A nanobody against a CopC domain, mutation by mutation

The starting design was a nanobody (VHH) that sat against the strands and nearby loops of a CopC domain-containing protein from Acetobacteraceae. Residues are numbered sequentially along each chain, not by an antibody scheme. All structures and effects on binding here were computed, not measured.

Target: MSSRYAFIRRGVFAAAFAALLAPGAASAHAMLHSSDPTDGATLSASPRALNLMFTEDCRVTALRLLDEGGREHQLRREGGRAASSRATATVATPLPPGAYRLEWRAMGDDGHVMSGAVRFAVNASR

Starting design: QVQLQESGGGLVQAGGSLRLSCAASGRTDSIDLMAWFRQTPGKEREFVAAIAFITDETLYADSVKGRLTISRGNAKNTVSLQMNVLKPDDTAVYYCAAVTSIGRNDYDYWGQGTQVTVSS

A model of the two together, with the target as the first chain:
Amino acid sequence: MSSRYAFIRRGVFAAAFAALLAPGAASAHAMLHSSDPTDGATLSASPRALNLMFTEDCRVTALRLLDEGGREHQLRREGGRAASSRATATVATPLPPGAYRLEWRAMGDDGHVMSGAVRFAVNASR
Amino acid sequence: QVQLQESGGGLVQAGGSLRLSCAASGRTDSIDLMAWFRQTPGKEREFVAAIAFITDETLYADSVKGRLTISRGNAKNTVSLQMNVLKPDDTAVYYCAAVTSIGRNDYDYWGQGTQVTVSS
């Protein structure tokens, strides 16, 4: 009467309770829903803005754009820093061709911290 | 590694004030954020306040907003928690915690805690 009784036979709950504990949802990547540029994208020109979309409201406490050499490129944060499911920053100066990493950190109202990176490349124009 | 040491706890009457400090030592150049948590027996640790080291942005739990203030301390790599208008419900062990640039866990480093007791 243990692992299978809740789903196939009637009147069992312990396994159903265990099945409701969905695994894997707590990973750092599960918090970031999507981004623009998309992670791994190769762009034909410098983006004008960078956008992060989160699965729930959070506060972005750090947002840094780094190139391969570790140089930080300046961003201008858009909007306030109140809790939101979205964060937007404009790229202050057009990015030269190369690989880039947008590092981010966010915090929920309960003090939970998450972080990650979005990687993209800017190709040289013809 | 980072080591954290809290100080400033003690016994105080309701309506009073205390100032907690947390000093970080070790590889402190990797610290991105420091925070205060508190815990009463039989309950989970509760977030109190945080300060991001790069931006100096602060965040507070709703239960303490307007009464408690987190700030950078006078010494490098130190944070303080100014606690005003204390209530018996603020009685707890207060923990300092740190997030570093190389870690991916929530809070990788914790102090041993300092007791705050608010009597009526």

In the binder's CDR1, Asp32 formed a salt bridge with target Arg105. Binder Leu33, Ala50 and Leu59 gathered around target Met107, while framework Phe47 lay against the target's Asp110 and Gly111. From CDR3, Val99 and Tyr107 covered target Val113. This was the first working design, the best so far, on which each round's mutations were made and against which they were judged.

Round 1 made Ala52His in CDR2, and predicted affinity was essentially unchanged. Alanine had simply rested against target Thr61; histidine added a hydrogen bond to its backbone. The binder shifted, gaining some contacts but separating its Leu59 from target Arg59, so gains and losses may have cancelled. Ala52 stayed.

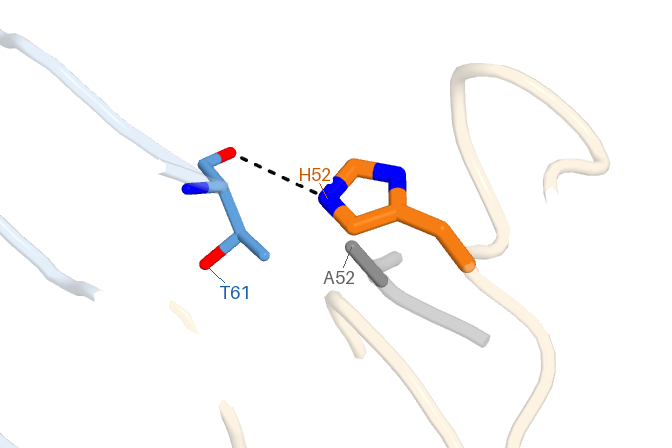
Ala52His beside target Thr61, with the old side chain gray, the new one orange and the target blue. Throughout, dashed lines are the polar contacts of just the one model drawn; the text follows the consensus of the predictions, so the two can differ.

Round 2 tried Ala52Ser, which also left predicted affinity level and was not kept. Serine preserved the contact with target Thr61 and bonded to its backbone. An extra hydrogen bond can be worth little, since it replaces bonds to water.

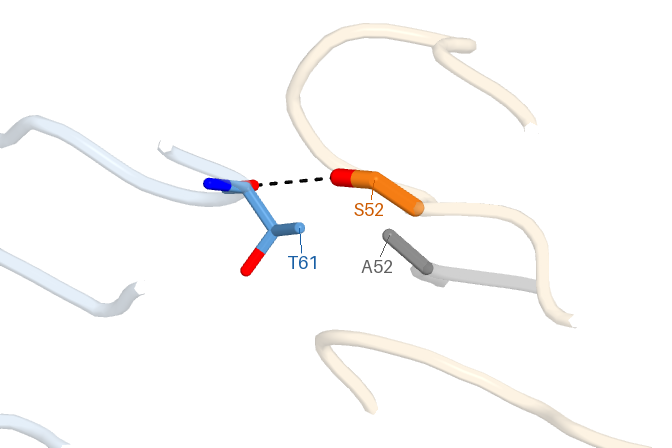
Ala52Ser beside target Thr61.

Round 3 paired Leu33Ala in CDR1 with Asp106Phe in CDR3, and predicted affinity decreased. Leucine had leaned on target Met107, while aspartate only grazed target Val113. The variant could not be placed reliably, so its contacts and each mutation's share were unknown. Both were dropped.

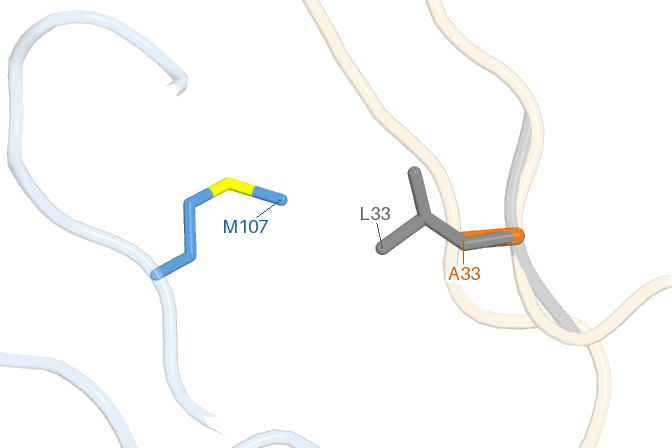
Leu33Ala near target Met107, with the variant overlaid on the earlier pose.

In round 4, Tyr107Leu in CDR3 was predicted to diminish binding. Tyrosine had hydrogen-bonded to the backbone of target Gly111 and lain against target Val113. The variant's position was uncertain, but leucine has neither a ring nor a hydroxyl, and those probably helped anchor the binder. Tyr107 was retained.

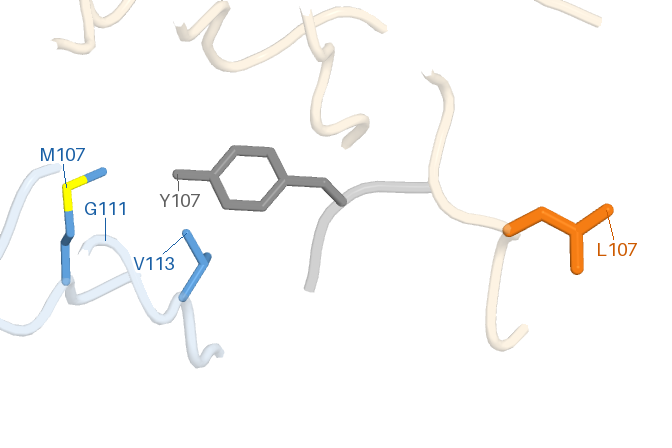
Tyr107Leu near target Met107, Gly111 and Val113, with the variant overlaid on the earlier pose.

Round 5 combined Glu57Ile in CDR2 with Asn105Ser in CDR3, and predicted affinity increased. Glutamate had touched only target Arg81, without a salt bridge. Isoleucine reached the target's Arg59, Thr61, Gly80 and Arg81, plausibly exploiting the nonpolar stems of the arginines. Serine brushed target residues 113 to 115, where asparagine had made no lasting contact. The binder also shifted, and its Thr55 bonded to the backbone of target Thr61. This round could not apportion the credit, and both mutations entered the working design.

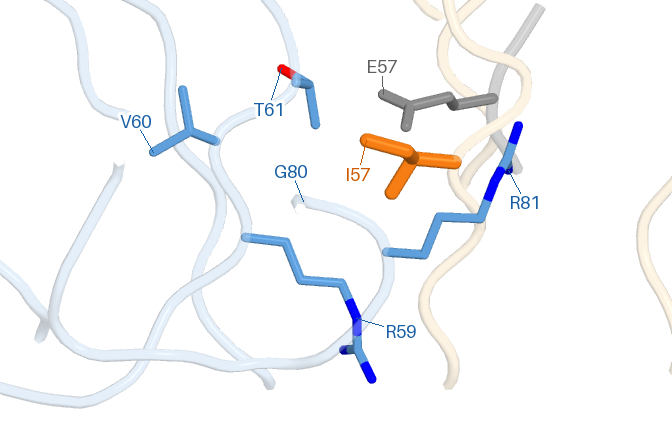
Glu57Ile among target Arg59, Val60, Thr61, Gly80 and Arg81.

Gly103Ser, in round 6, made no appreciable difference to predicted binding. This CDR3 glycine had formed a backbone hydrogen bond with target Ser115, whereas serine only skimmed target Arg105. Binder Val99 gained contact with that arginine as Ile57 lost target Thr61, apparently an even trade. Gly103 stayed.

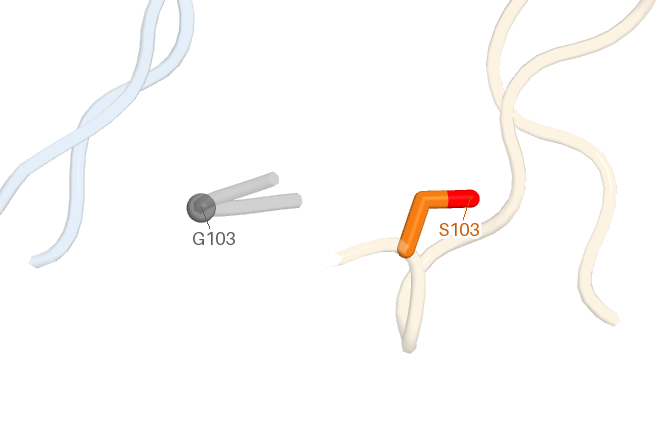
Gly103Ser, with the old binder overlaid on the new pose and no target residue near enough to draw.

Round 7 introduced Leu33His, and predicted affinity fell. Histidine kept leucine's contact with target Met107, reached target Arg105 and hydrogen-bonded to target Thr61. These added contacts did not explain the decline, though partly burying a polar ring may have cost more than it returned. Leu33 remained.

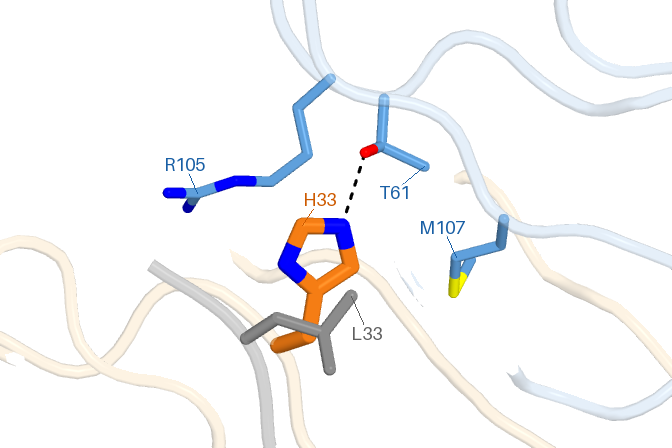
Leu33His among target Thr61, Arg105 and Met107.

In round 8, Leu59Ile in CDR2 was predicted to boost binding. Isoleucine kept leucine's contacts with target Arg59 and Met107 but gave up target Asp109. That aspartate instead met framework Phe47 and formed a salt bridge with framework Lys65. Moving the side chain's branch closer to the backbone perhaps let the framework settle against this target loop. Ile59 was carried forward.

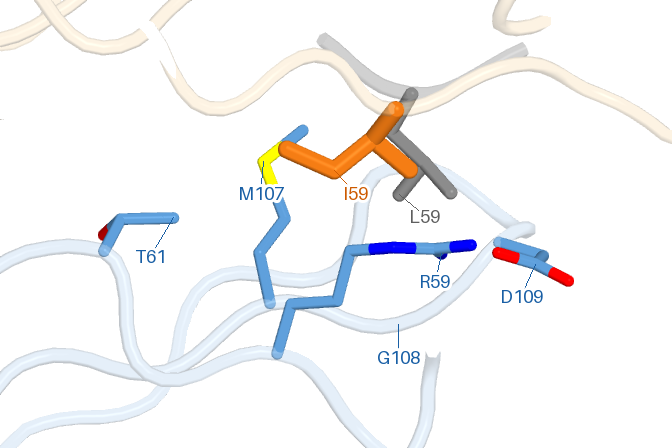
Leu59Ile beside target Arg59, Thr61, Met107 and Asp109.

Round 9 tested Ala52Asp, which lowered predicted affinity. Aspartate kept alanine's contact with target Thr61, hydrogen-bonded to it and formed a salt bridge with target Arg105. However, the binder shifted: its Thr55 and Asp56 lost backbone hydrogen bonds with target Arg81, and Phe47 left target Asp109. Binder Asp32 already paired with the same Arg105, so the two acids may have competed. The mutation was set aside.

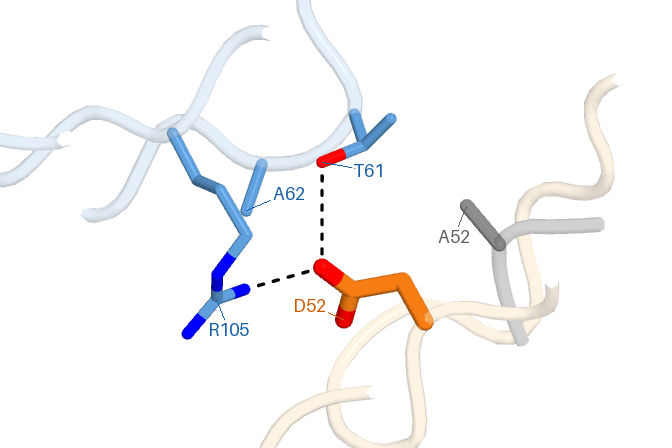
Ala52Asp beside target Thr61, Ala62 and Arg105.

With Asp32Ser in round 10, predicted affinity held steady. The salt bridge to target Arg105 gave way to side-chain and backbone hydrogen bonds. Binder Leu33 gained contact with that arginine, while binder Arg104 lost a backbone bond to it. The charge at position 32 thus seemed replaceable, but the working design stayed as it was.

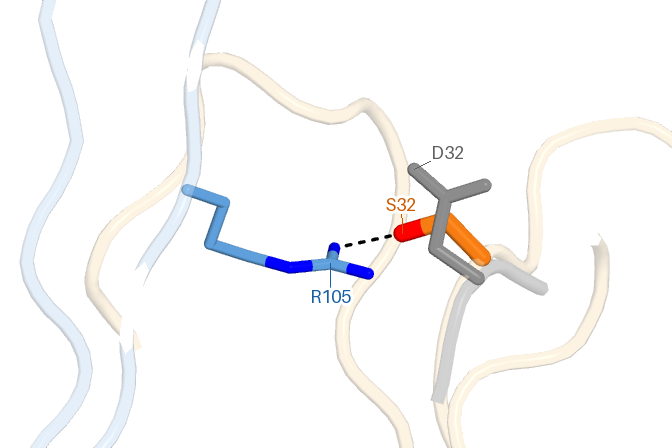
Asp32Ser beside target Arg105.

Round 11 made the reversion Ile57Glu, and predicted affinity decreased. Of isoleucine's partners, glutamate kept only target Arg81. Binder Asp56 lost its backbone bond to that residue, and the bridge from binder Lys65 to target Asp109 broke. Because binder Ser105 was still present, this isolated a benefit of Ile57, which stayed. Despite its arginines, this patch seemed to favor nonpolar coverage over an opposite charge.

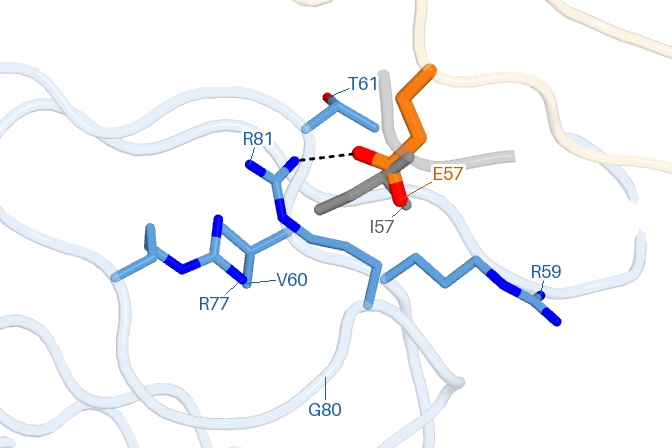
Ile57Glu among target Arg59, Thr61, Arg77, Gly80 and Arg81.

Round 12 brought Ala52Thr together with Val99Thr in CDR3, a pair predicted to diminish binding. Thr52 touched target Thr61 as alanine had, adding no hydrogen bond. Thr99 barely reached target Arg105 and Val113, where valine had sat against the arginine. Binder Ile57 also lost target Arg59 and Gly80. Either mutation could have loosened the fit, and neither was kept.

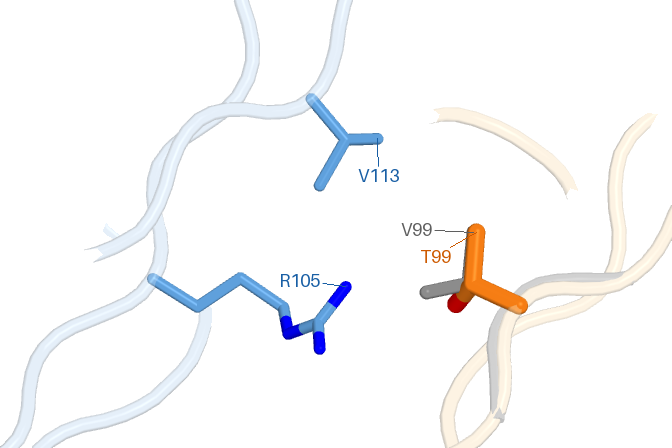
Val99Thr near target Arg105 and Val113, with the old binder overlaid on the new pose.

Predicted affinity also dropped with Ile57Leu and Tyr107Met in round 13. Leucine held target Thr61 and Arg81 but missed Arg59 and Gly80. Methionine lacked tyrosine's bond to target Gly111 and only brushed target Met107 and Val113. Both sites lost contacts, so the blame could not be assigned, and the pair was discarded.

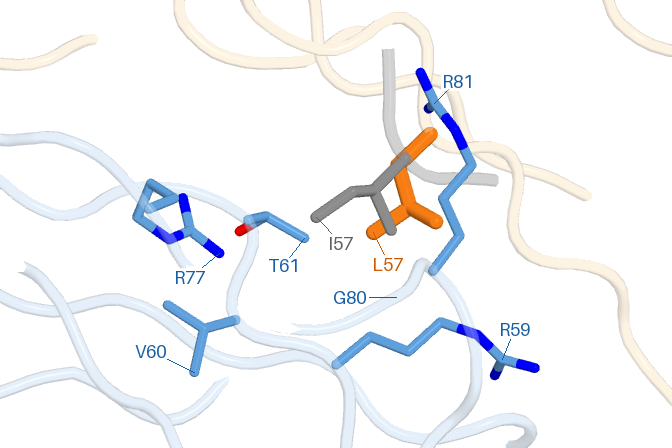
Ile57Leu among target Arg59, Thr61, Gly80 and Arg81.

Round 14 changed CDR3 with Thr100Pro and Ser101Thr, leaving predicted binding about the same. A backbone hydrogen bond with target Arg105 passed from binder position 101 to position 100, which had previously only grazed it. Thr101 lightly touched target Arg64 and Arg105. The loop seemed to swap one bond for an equivalent, and neither mutation was adopted.

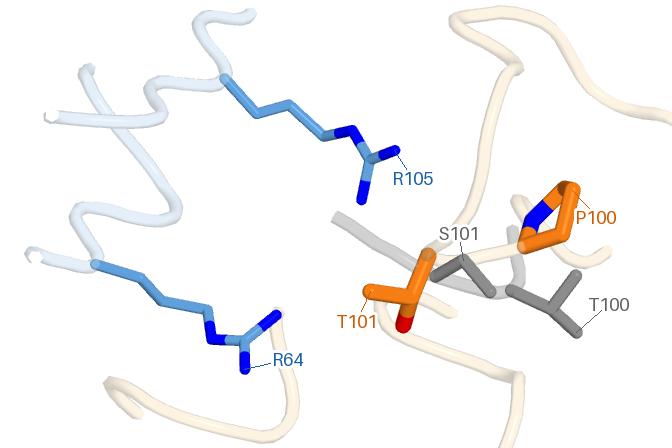
Thr100Pro and Ser101Thr near target Arg64 and Arg105.

In round 15, Ala50Tyr in CDR2 decreased predicted affinity sharply. Tyrosine touched target Met107 just as alanine had, but binder Ile57 came away from target Arg59 and Gly80. The large ring probably wedged the surfaces apart where there was room for little more than a methyl group. Ala50 stayed.

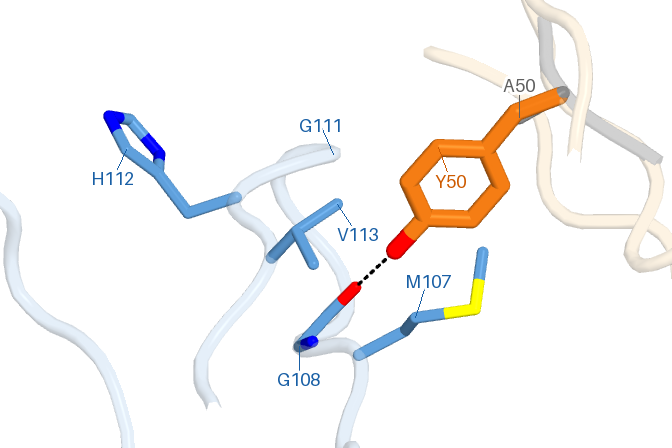
Ala50Tyr near target Met107, Gly108, Gly111, His112 and Val113, with the old binder overlaid on the new pose.

Round 16 combined Ile57Val with Tyr107Ala and was predicted to diminish binding greatly. Valine kept target Arg59 and Arg81 but lost Thr61 and Gly80. Alanine held neither of tyrosine's partners, target Gly111 and Val113, and the binder shifted. Trimming two anchors at once likely caused the large drop, though their shares were not separated. Both were rejected.

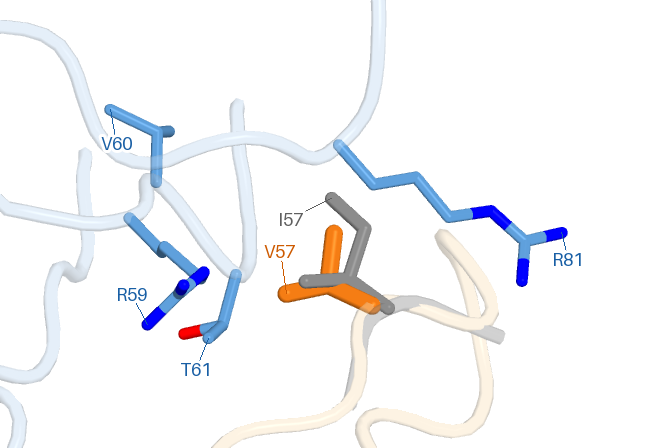
Ile57Val near target Arg59, Val60, Thr61 and Arg81, with the old binder overlaid on the new pose.

Round 17 joined Asp32Ser with Ala52Asp, and predicted affinity increased. Ser32 traded its salt bridge for hydrogen bonds with target Arg105, while Asp52 took over the bridge and bonded to target Thr61. Binder Leu33 gained target Arg105, and Ile59 gained target Thr61. The backbone bonds from binder Thr55 and Asp56 to target Arg81 were lost, as was the bridge from binder Lys65 to target Asp109.

On this same working design, Ser32 alone had been neutral and Asp52 alone unfavorable, so the gain required both. A reasonable inference is that target Arg105 preferred a single acidic partner, best placed at position 52. Both were carried forward.

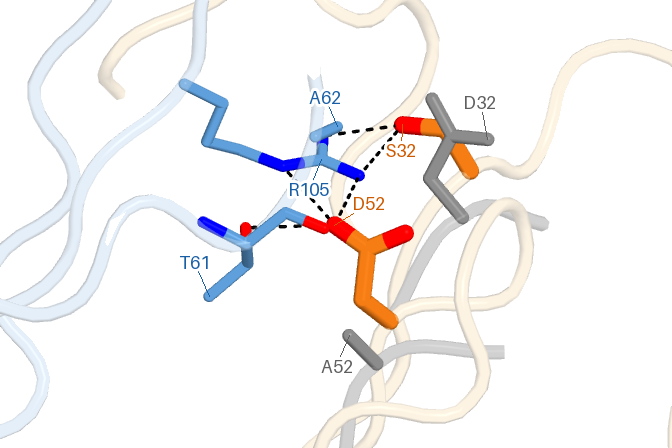
Asp32Ser and Ala52Asp near target Thr61, Ala62 and Arg105.

Thr55Asn in CDR2, in round 18, was predicted to boost binding. Threonine had touched target Thr61 and bonded to its backbone. Asparagine instead lay against target Ala62 and hydrogen-bonded to target Arg77 and the backbone of target Leu63. Its longer amide side chain can both donate and accept hydrogen bonds, which probably suited these partners. It was kept.

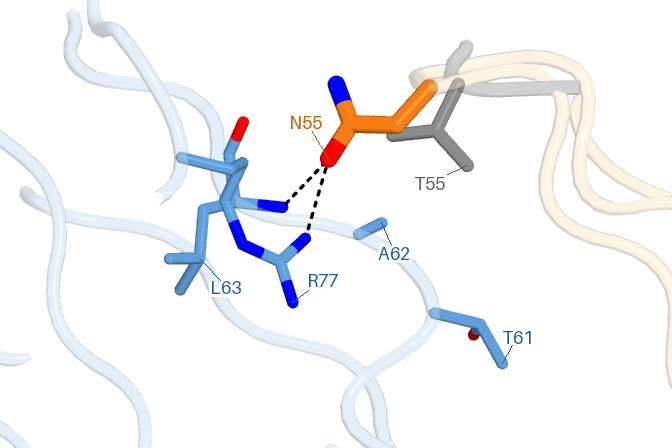
Thr55Asn among target Thr61, Ala62, Leu63 and Arg77, with the old binder overlaid on the new pose.

That variant was the best overall, with a confidently modelled interface and far higher predicted affinity than the start. It carried Asp32Ser, Ala52Asp, Thr55Asn, Glu57Ile, Leu59Ile and Asn105Ser.

Final design: QVQLQESGGGLVQAGGSLRLSCAASGRTDSISLMAWFRQTPGKEREFVAAIDFINDITIYADSVKGRLTISRGNAKNTVSLQMNVLKPDDTAVYYCAAVTSIGRSDYDYWGQGTQVTVSS

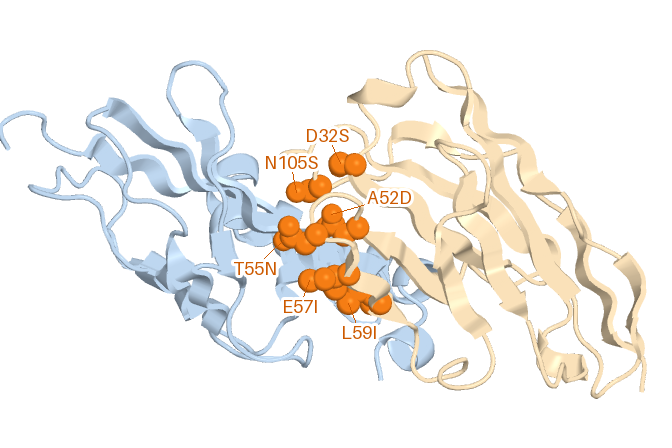
The final complex, with the target pale blue, the binder pale orange and the side chains that differ from the start as orange spheres.

For this target, the predictions favored a binder with one acid facing target Arg105: Asp52, supported by a neutral Ser32 and a nonpolar Leu33. They favored isoleucines at binder positions 57 and 59 across the target's Arg59, Thr61 and Arg81, and an amide at 55 reaching target Leu63 and Arg77. Binder position 50 suited a small side chain over target Met107, and position 107 suited tyrosine against target Gly111 and Val113. The predictions disfavored bulk at 50, histidine at 33, glutamate at 57, replacing Tyr107, and acids at both 32 and 52. Extra hydrogen bonds alone often brought no predicted gain, so each is best weighed against what the rest of the interface gives up.